Side-chain replacements in a minibinder directed at a MarR family protein

Target sequence (MarR family protein, Gammaproteobacteria): MSLDRSLMSLQRVLSQAWNRADGDDRYEVLSSNEFDYLLCVYLAEKGSDPDSAEHDDSSHLSALAAEMQVQKSSASVMVNKLEKRGLIERVTCRFDARAQHILLTERGRELFLRTRESVYSTLASSIAERLEPDEYRTLEQILDKVCADQ

Starting minibinder sequence (93 residues): HLSKEEIEKIQKKMFKKFKKRADKLIEKLKKAKKEGDAEKVKELKKEAEEFIEEMKEEVKKGNLLLYDALLLRNKVLQALIKAQIEVERRARQ

Co-folded model of the target and the binder:
Amino acid sequence: MSLDRSLMSLQRVLSQAWNRADGDDRYEVLSSNEFDYLLCVYLAEKGSDPDSAEHDDSSHLSALAAEMQVQKSSASVMVNKLEKRGLIERVTCRFDARAQHILLTERGRELFLRTRESVYSTLASSIAERLEPDEYRTLEQILDKVCADQ
Amino acid sequence: HLSKEEIEKIQKKMFKKFKKRADKLIEKLKKAKKEGDAEKVKELKKEAEEFIEEMKEEVKKGNLLLYDALLLRNKVLQALIKAQIEVERRARQ
Repeated sequence: MSLDRSLMSLQRVLSQAWNRADGDDRYEVLSSNEFDYLLCVYLAEKGSDPDSAEHDDSSHLSALAAEMQVQKSSASVMVNKLEKRGLIERVTCRFDARAQHILLTERGRELFLRTRESVYSTLASSIAERLEPDEYRTLEQILDKVCADQ
Repeated sequence: HLSKEEIEKIQKKMFKKFKKRADKLIEKLKKAKKEGDAEKVKELKKEAEEFIEEMKEEVKKGNLLLYDALLLRNKVLQALIKAQIEVERRARQ
């Protein structure tokens, strides 16, 4: 089996994980695309140093668009949608009043973390059951290596 | 009446105070998560709510930057929600 066929099979597994999470939960639903935007916001927050007074523009709209590899206008549309849903909020940058940090709200953080648990943590556990511990660690390392420059 | 530099000094001092309290609260939440202690997580949720409200008051007074308060809130909420998810997961088993 070639790698491209393996990737198509993995995509089906991921899609099924999303479908199962959808059927188990009466809570508000995130699409995978919405989840990816919230993930980028979440990771930008984790990278921020609250002890630093230096300008950190990683949570700005342009940085989000670059990370998502989309046009700024497309990112703006999604950010507006997520803001209207109460999942993110904007805070004026201290160092540049023309710029805003994009942060998760309390509701957005809960929805993101619960969705991550339902889809990815559950799937990771299912994969771990099929693999020897050494195989699982190797899989993690290979995936980290392959995805690092994305 | 205070200079910009004096205000910034007050804000840095207030931030350090709240950061120390946030770190302690996060440590308690991580321990409660590790132990699966659902009642402790409920107690710590109330403590987190009080902590967040205290920061809101200092932001209103100008003693704490809104952005700094939101970053500390987000760190505490992340630890709280992760602990809640864990105790809920164990209750299903």

The target site comprised helical residues around Y42 and from E106 to E117, a strand surface including V91, H101 and L103, and a loop containing P50 and D51. The starting binder, which was the first lead, met it mainly through helix 3, with helix 1 beside the loop. All structures and binding effects described here were inferred by computation, and none was measured.

The first mutant, E49Y in binder helix 2, ranked lower than the starting design. The glutamate had made no steady target contact, and the tyrosine mutant could not be placed reliably, so the contacts did not explain the decline.

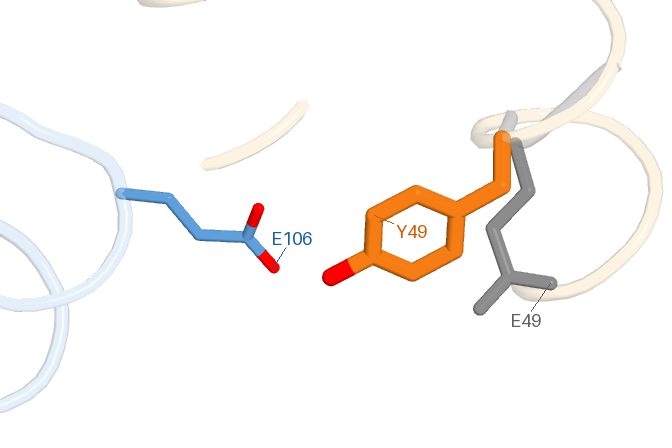
Binder E49Y overlaid on the lead's pose near target E106, with the old side chain gray, the new one orange and target residues blue. The close-ups each come from a single predicted structure, whose polar contacts are dashed; the discussion ignores those that don't recur across predictions.

F15N, in helix 1, was strongly disfavored by the calculation. The phenylalanine had rested against target P50 and D51, whereas the mutant had no dependable binding mode. A small polar amide was probably a poor substitute for a hydrophobic surface against the proline ring.

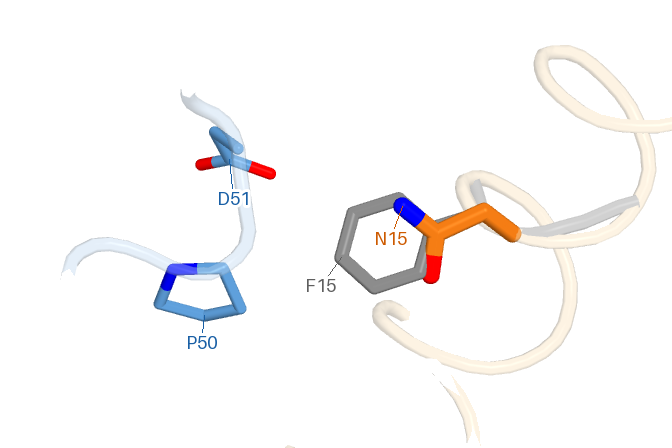
Binder F15N overlaid on the lead's pose, with target P50 and D51.

One turn along, K19Y was predicted to bind more weakly. The lysine had lain against target D51 and formed a salt bridge with it. The mutant's placement was uncertain, but removing a positive charge beside this acidic loop was a plausible cause.

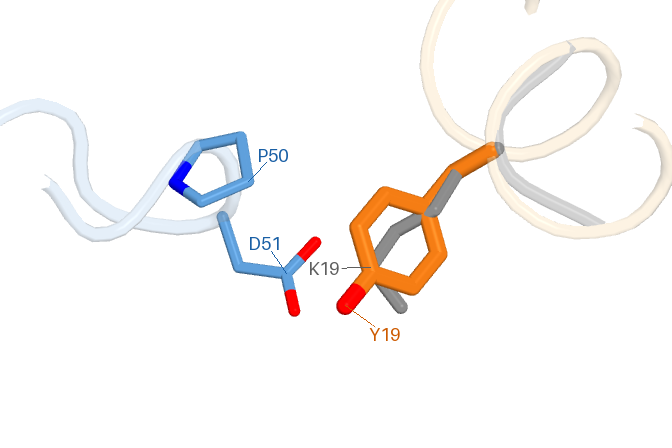
Binder K19Y overlaid on the lead's pose, with target P50 and D51.

The helix 3 replacement I85W ranked much lower. Isoleucine had fitted against target L113, R114 and E117, and no convincing complex emerged with tryptophan. The indole may have been too bulky for this contact between helices.

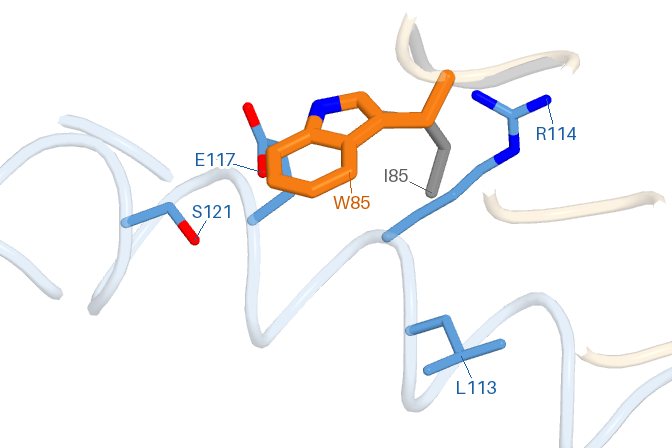
Binder I85W overlaid on the lead's pose, with target L113, R114, E117 and S121.

A mutant combining Y67R and E88S was expected to be a far weaker binder. At opposite ends of helix 3, Y67 had covered target V91, H101 and L103, and E88 had paired with target R114. The mutant, whose position was unresolved, gave up both an aromatic ring and a salt bridge, and their costs could not be separated.

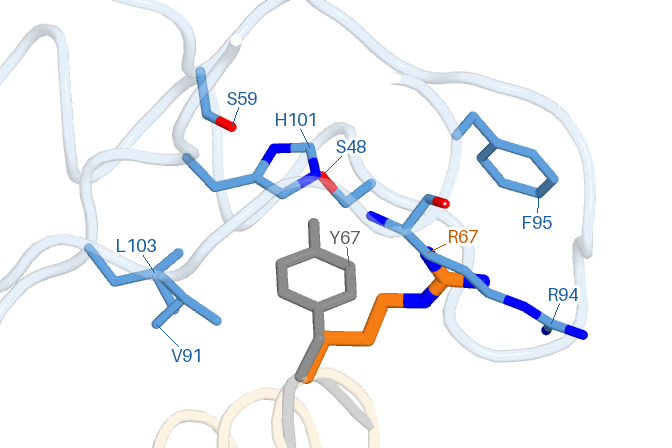
Binder Y67R overlaid on the lead's pose, with nearby target residues including V91, H101 and L103.

The calculation heavily disfavored Q84R with I85P. Binder Q84 had only grazed target R114, while I85 had met L113, R114 and E117. No reliable complex was obtained. Proline could have distorted helix 3, and arginine could have been repelled by R114.

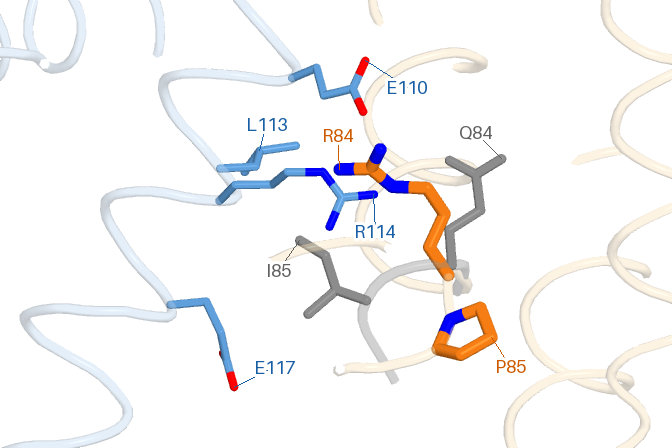
Binder Q84R and I85P overlaid on the lead's pose, with target E110, L113, R114 and E117.

K75Q, in the middle of helix 3, ranked lower. The lysine had leaned on target P50, and the glutamine mutant could not be positioned with confidence. The shorter, neutral side chain may have offered less to the proline and its acidic neighbors.

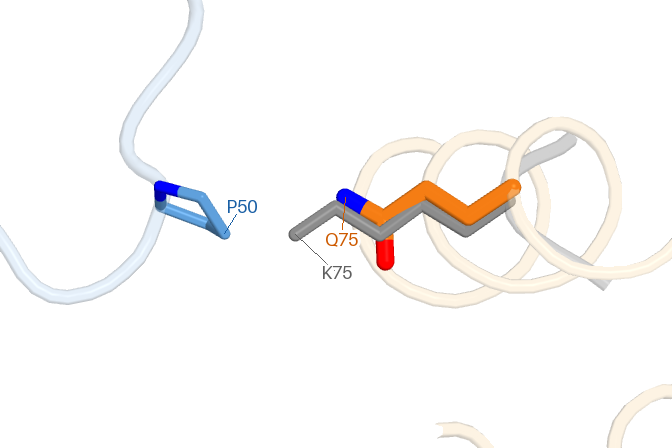
Binder K75Q with target P50.

Together, K19N and L70Y were predicted to weaken binding. Binder K19 had supplied the salt bridge to target D51, and L70 had sat against target V91 and L103. The mutant's binding mode was uncertain, and either the lost charge or crowding by the larger ring might have been responsible.

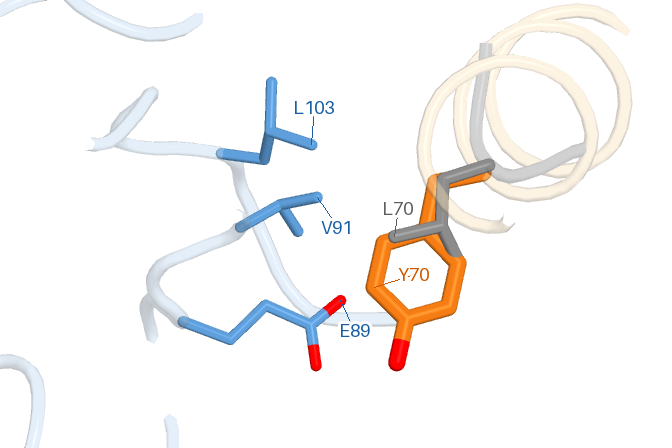
Binder L70Y with target E89, V91 and L103.

L66K, at the start of helix 3, was favored by the calculation and became the current lead. Leucine had only brushed target V91, whereas lysine lay against it, presumably because its long, flexible hydrocarbon stem reached the valine more easily. Elsewhere, binder F15 lost its contact with target D51.

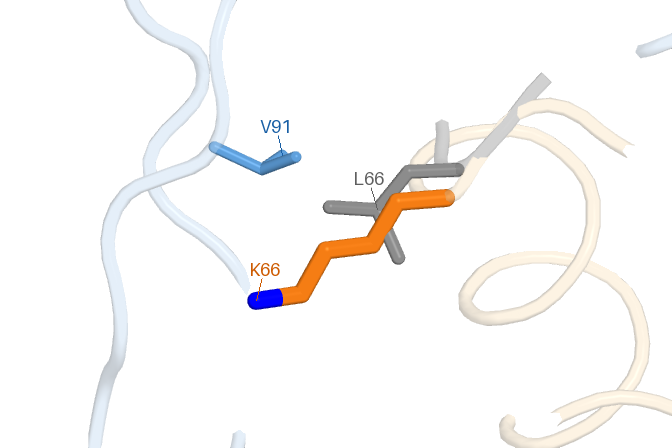
Binder L66K with target V91.

Made on this K66 background, I81V was expected to be a weaker binder. Isoleucine in helix 3 had touched target R109, E110 and L113, but valine retained only the latter two. Removing one methylene group apparently left the side chain too short to fill the space.

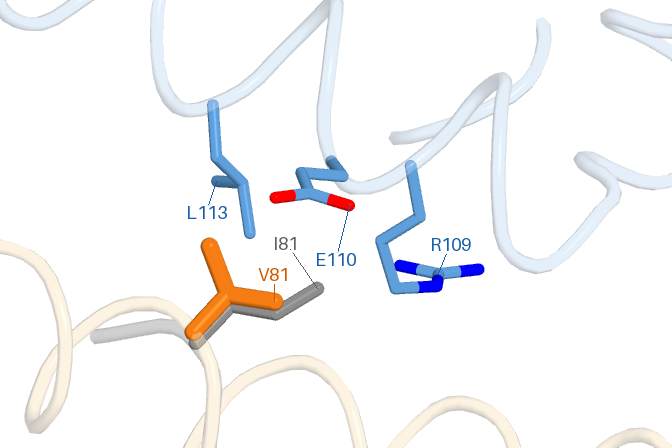
Binder I81V with target R109, E110 and L113.

K66I ranked far below the current lead. The lysine had contacted target V91, and the isoleucine mutant yielded no trustworthy placement. Since leucine had also fared less well than lysine, the position seemed to call for reach, flexibility or charge more than hydrophobicity.

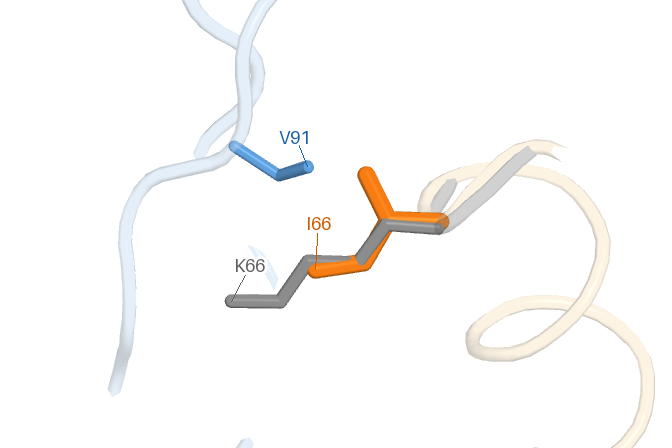
Binder K66I overlaid on the lead's pose, with target V91.

E88Y was predicted to bind more weakly. The glutamate had formed a salt bridge with target R114, which a neutral tyrosine could not reproduce. This suggested that the charge mattered, although the mutant's own contacts remained uncertain.

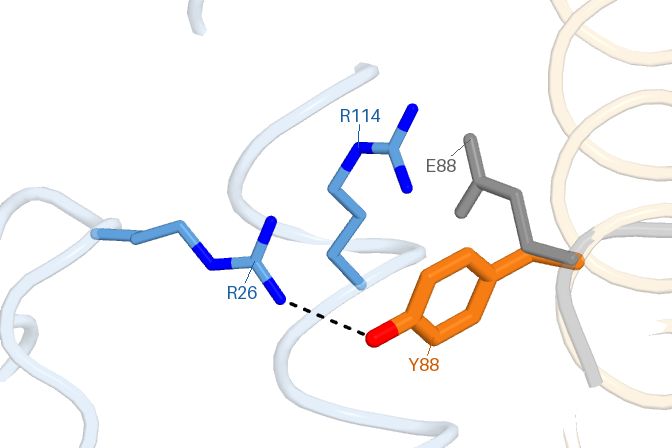
Binder E88Y with target R26 and R114.

The combination of F15L and E49Y ranked much higher and became the current lead, retaining K66. Binder L15 kept the hydrophobic contact with target P50. Binder Y49, unlike the glutamate it replaced, lay against target E106 and hydrogen-bonded to it. Binder K19 also gained a salt bridge with target D49, and binder D68 came against P50. E49Y alone had ranked lower in the starting design, so its effect may have depended on L15, K66 or both. F15L was not tested alone, and neither replacement could be credited separately.

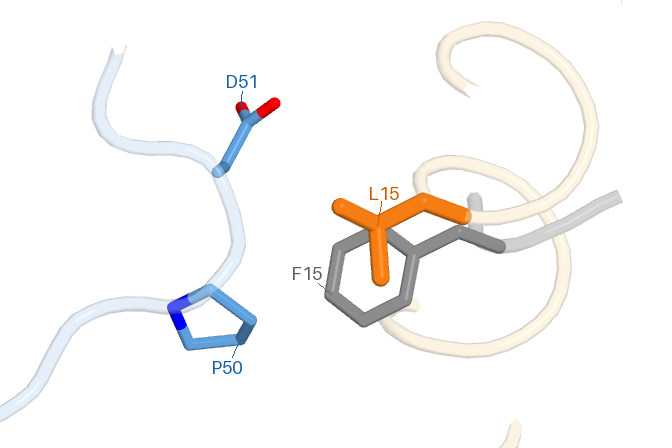
Binder F15L with target P50 and D51.

Y67Q with L77A, both in helix 3, was strongly disfavored. Of the tyrosine's partners, target V91, H101 and L103, glutamine kept only V91. Leucine had rested on target E106, whereas alanine merely skimmed R109. Binder Y49 also lost its packing against E106, and binder Q78 lost a hydrogen bond to R109 present in the current lead. The two smaller side chains probably left too much surface uncovered, though their shares were unknown.

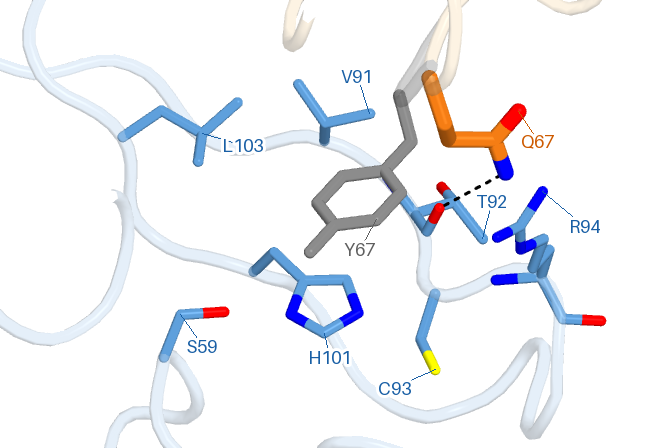
Binder Y67Q with nearby target residues including V91, H101 and L103.

A mutant carrying N74Q and Q78F was expected to be a much weaker binder. Binder N74 had hydrogen-bonded to target E45 and the L104 backbone while touching R109, and binder Q78 had hydrogen-bonded to target Y42 and R109. No dependable complex was found. Lengthening one amide and exchanging the other for a nonpolar ring likely disrupted this polar network at the center of helix 3.

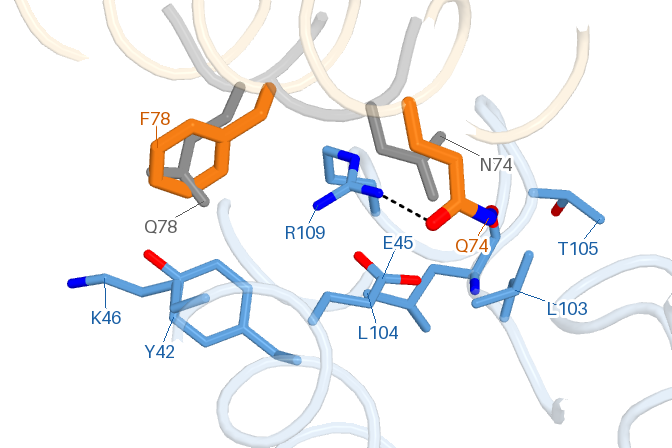
Binder N74Q and Q78F with nearby target residues including Y42, E45, L104 and R109.

Q78D was predicted to bind more tightly and became the current lead. Like glutamine, aspartate touched target Y42 and hydrogen-bonded to it, but it also lay against target R109 and formed a salt bridge in place of the neutral hydrogen bond. Binder K82 gained a hydrogen bond to Y42 as well. Charge complementarity with the arginine was the likely advantage.

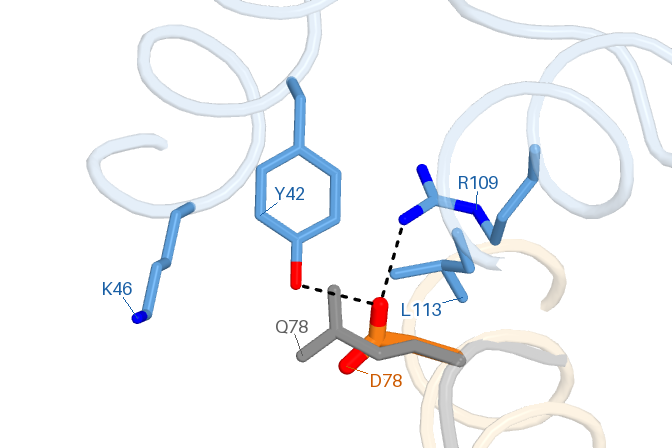
Binder Q78D with target Y42, K46, R109 and L113.

Q84H ranked about level with the current lead and was not carried forward. Glutamine had made only a glancing contact with target R114, and histidine made no steady contact, consistent with a peripheral position.

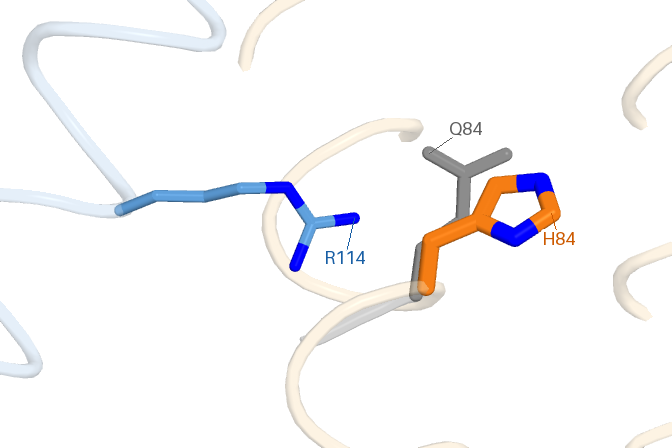
Binder Q84H with target R114.

The best design therefore carried F15L, E49Y, L66K and Q78D. It ranked far higher than the starting design, and its interface was predicted with confidence.

Final minibinder sequence: HLSKEEIEKIQKKMLKKFKKRADKLIEKLKKAKKEGDAEKVKELKKEAYEFIEEMKEEVKKGNLLKYDALLLRNKVLDALIKAQIEVERRARQ

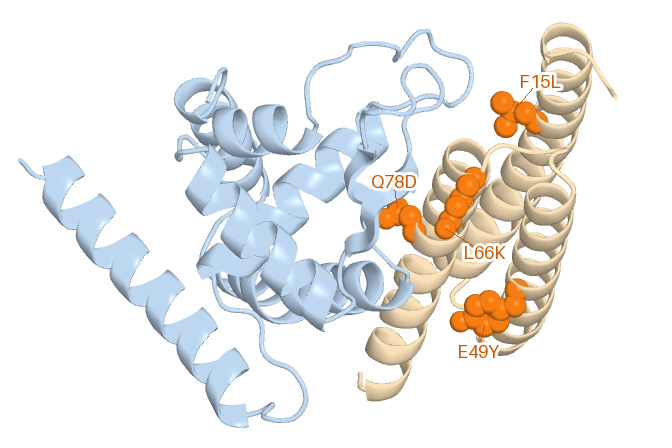
The final complex, with the target pale blue, the binder pale orange and side chains differing from the start as orange spheres.

Overall, the predictions favored a binder whose helix 3 matched the target's alternating nonpolar and charged patches. Binder Y67 and L70 covered the strand surface around target V91 and L103, with a long, flexible K66 alongside. In the polar center, binder R73 paired with target E89, N74 hydrogen-bonded to E45 and the L104 backbone, and a carboxylate at binder position 78 suited Y42 and R109. Farther along, isoleucines at binder positions 81 and 85 fitted around target L113, and an acidic residue at 88 met target R114. The target's acidic loop around P50 was best served by a hydrophobic residue at binder position 15 and lysines at 19 and 75. Binder Y49 joined L77 at target E106, but was favored only in the company of L15 and K66.

The calculations argued against asparagine at binder position 15, isoleucine at 66, valine at 81, tryptophan at 85, and removal of the charges at 19, 75 or 88. Proline at 85, phenylalanine at 78, glutamine at 74, tyrosine at 70, alanine at 77 and loss of the ring at 67 also appeared in disfavored mutants, although each was tested only alongside another replacement.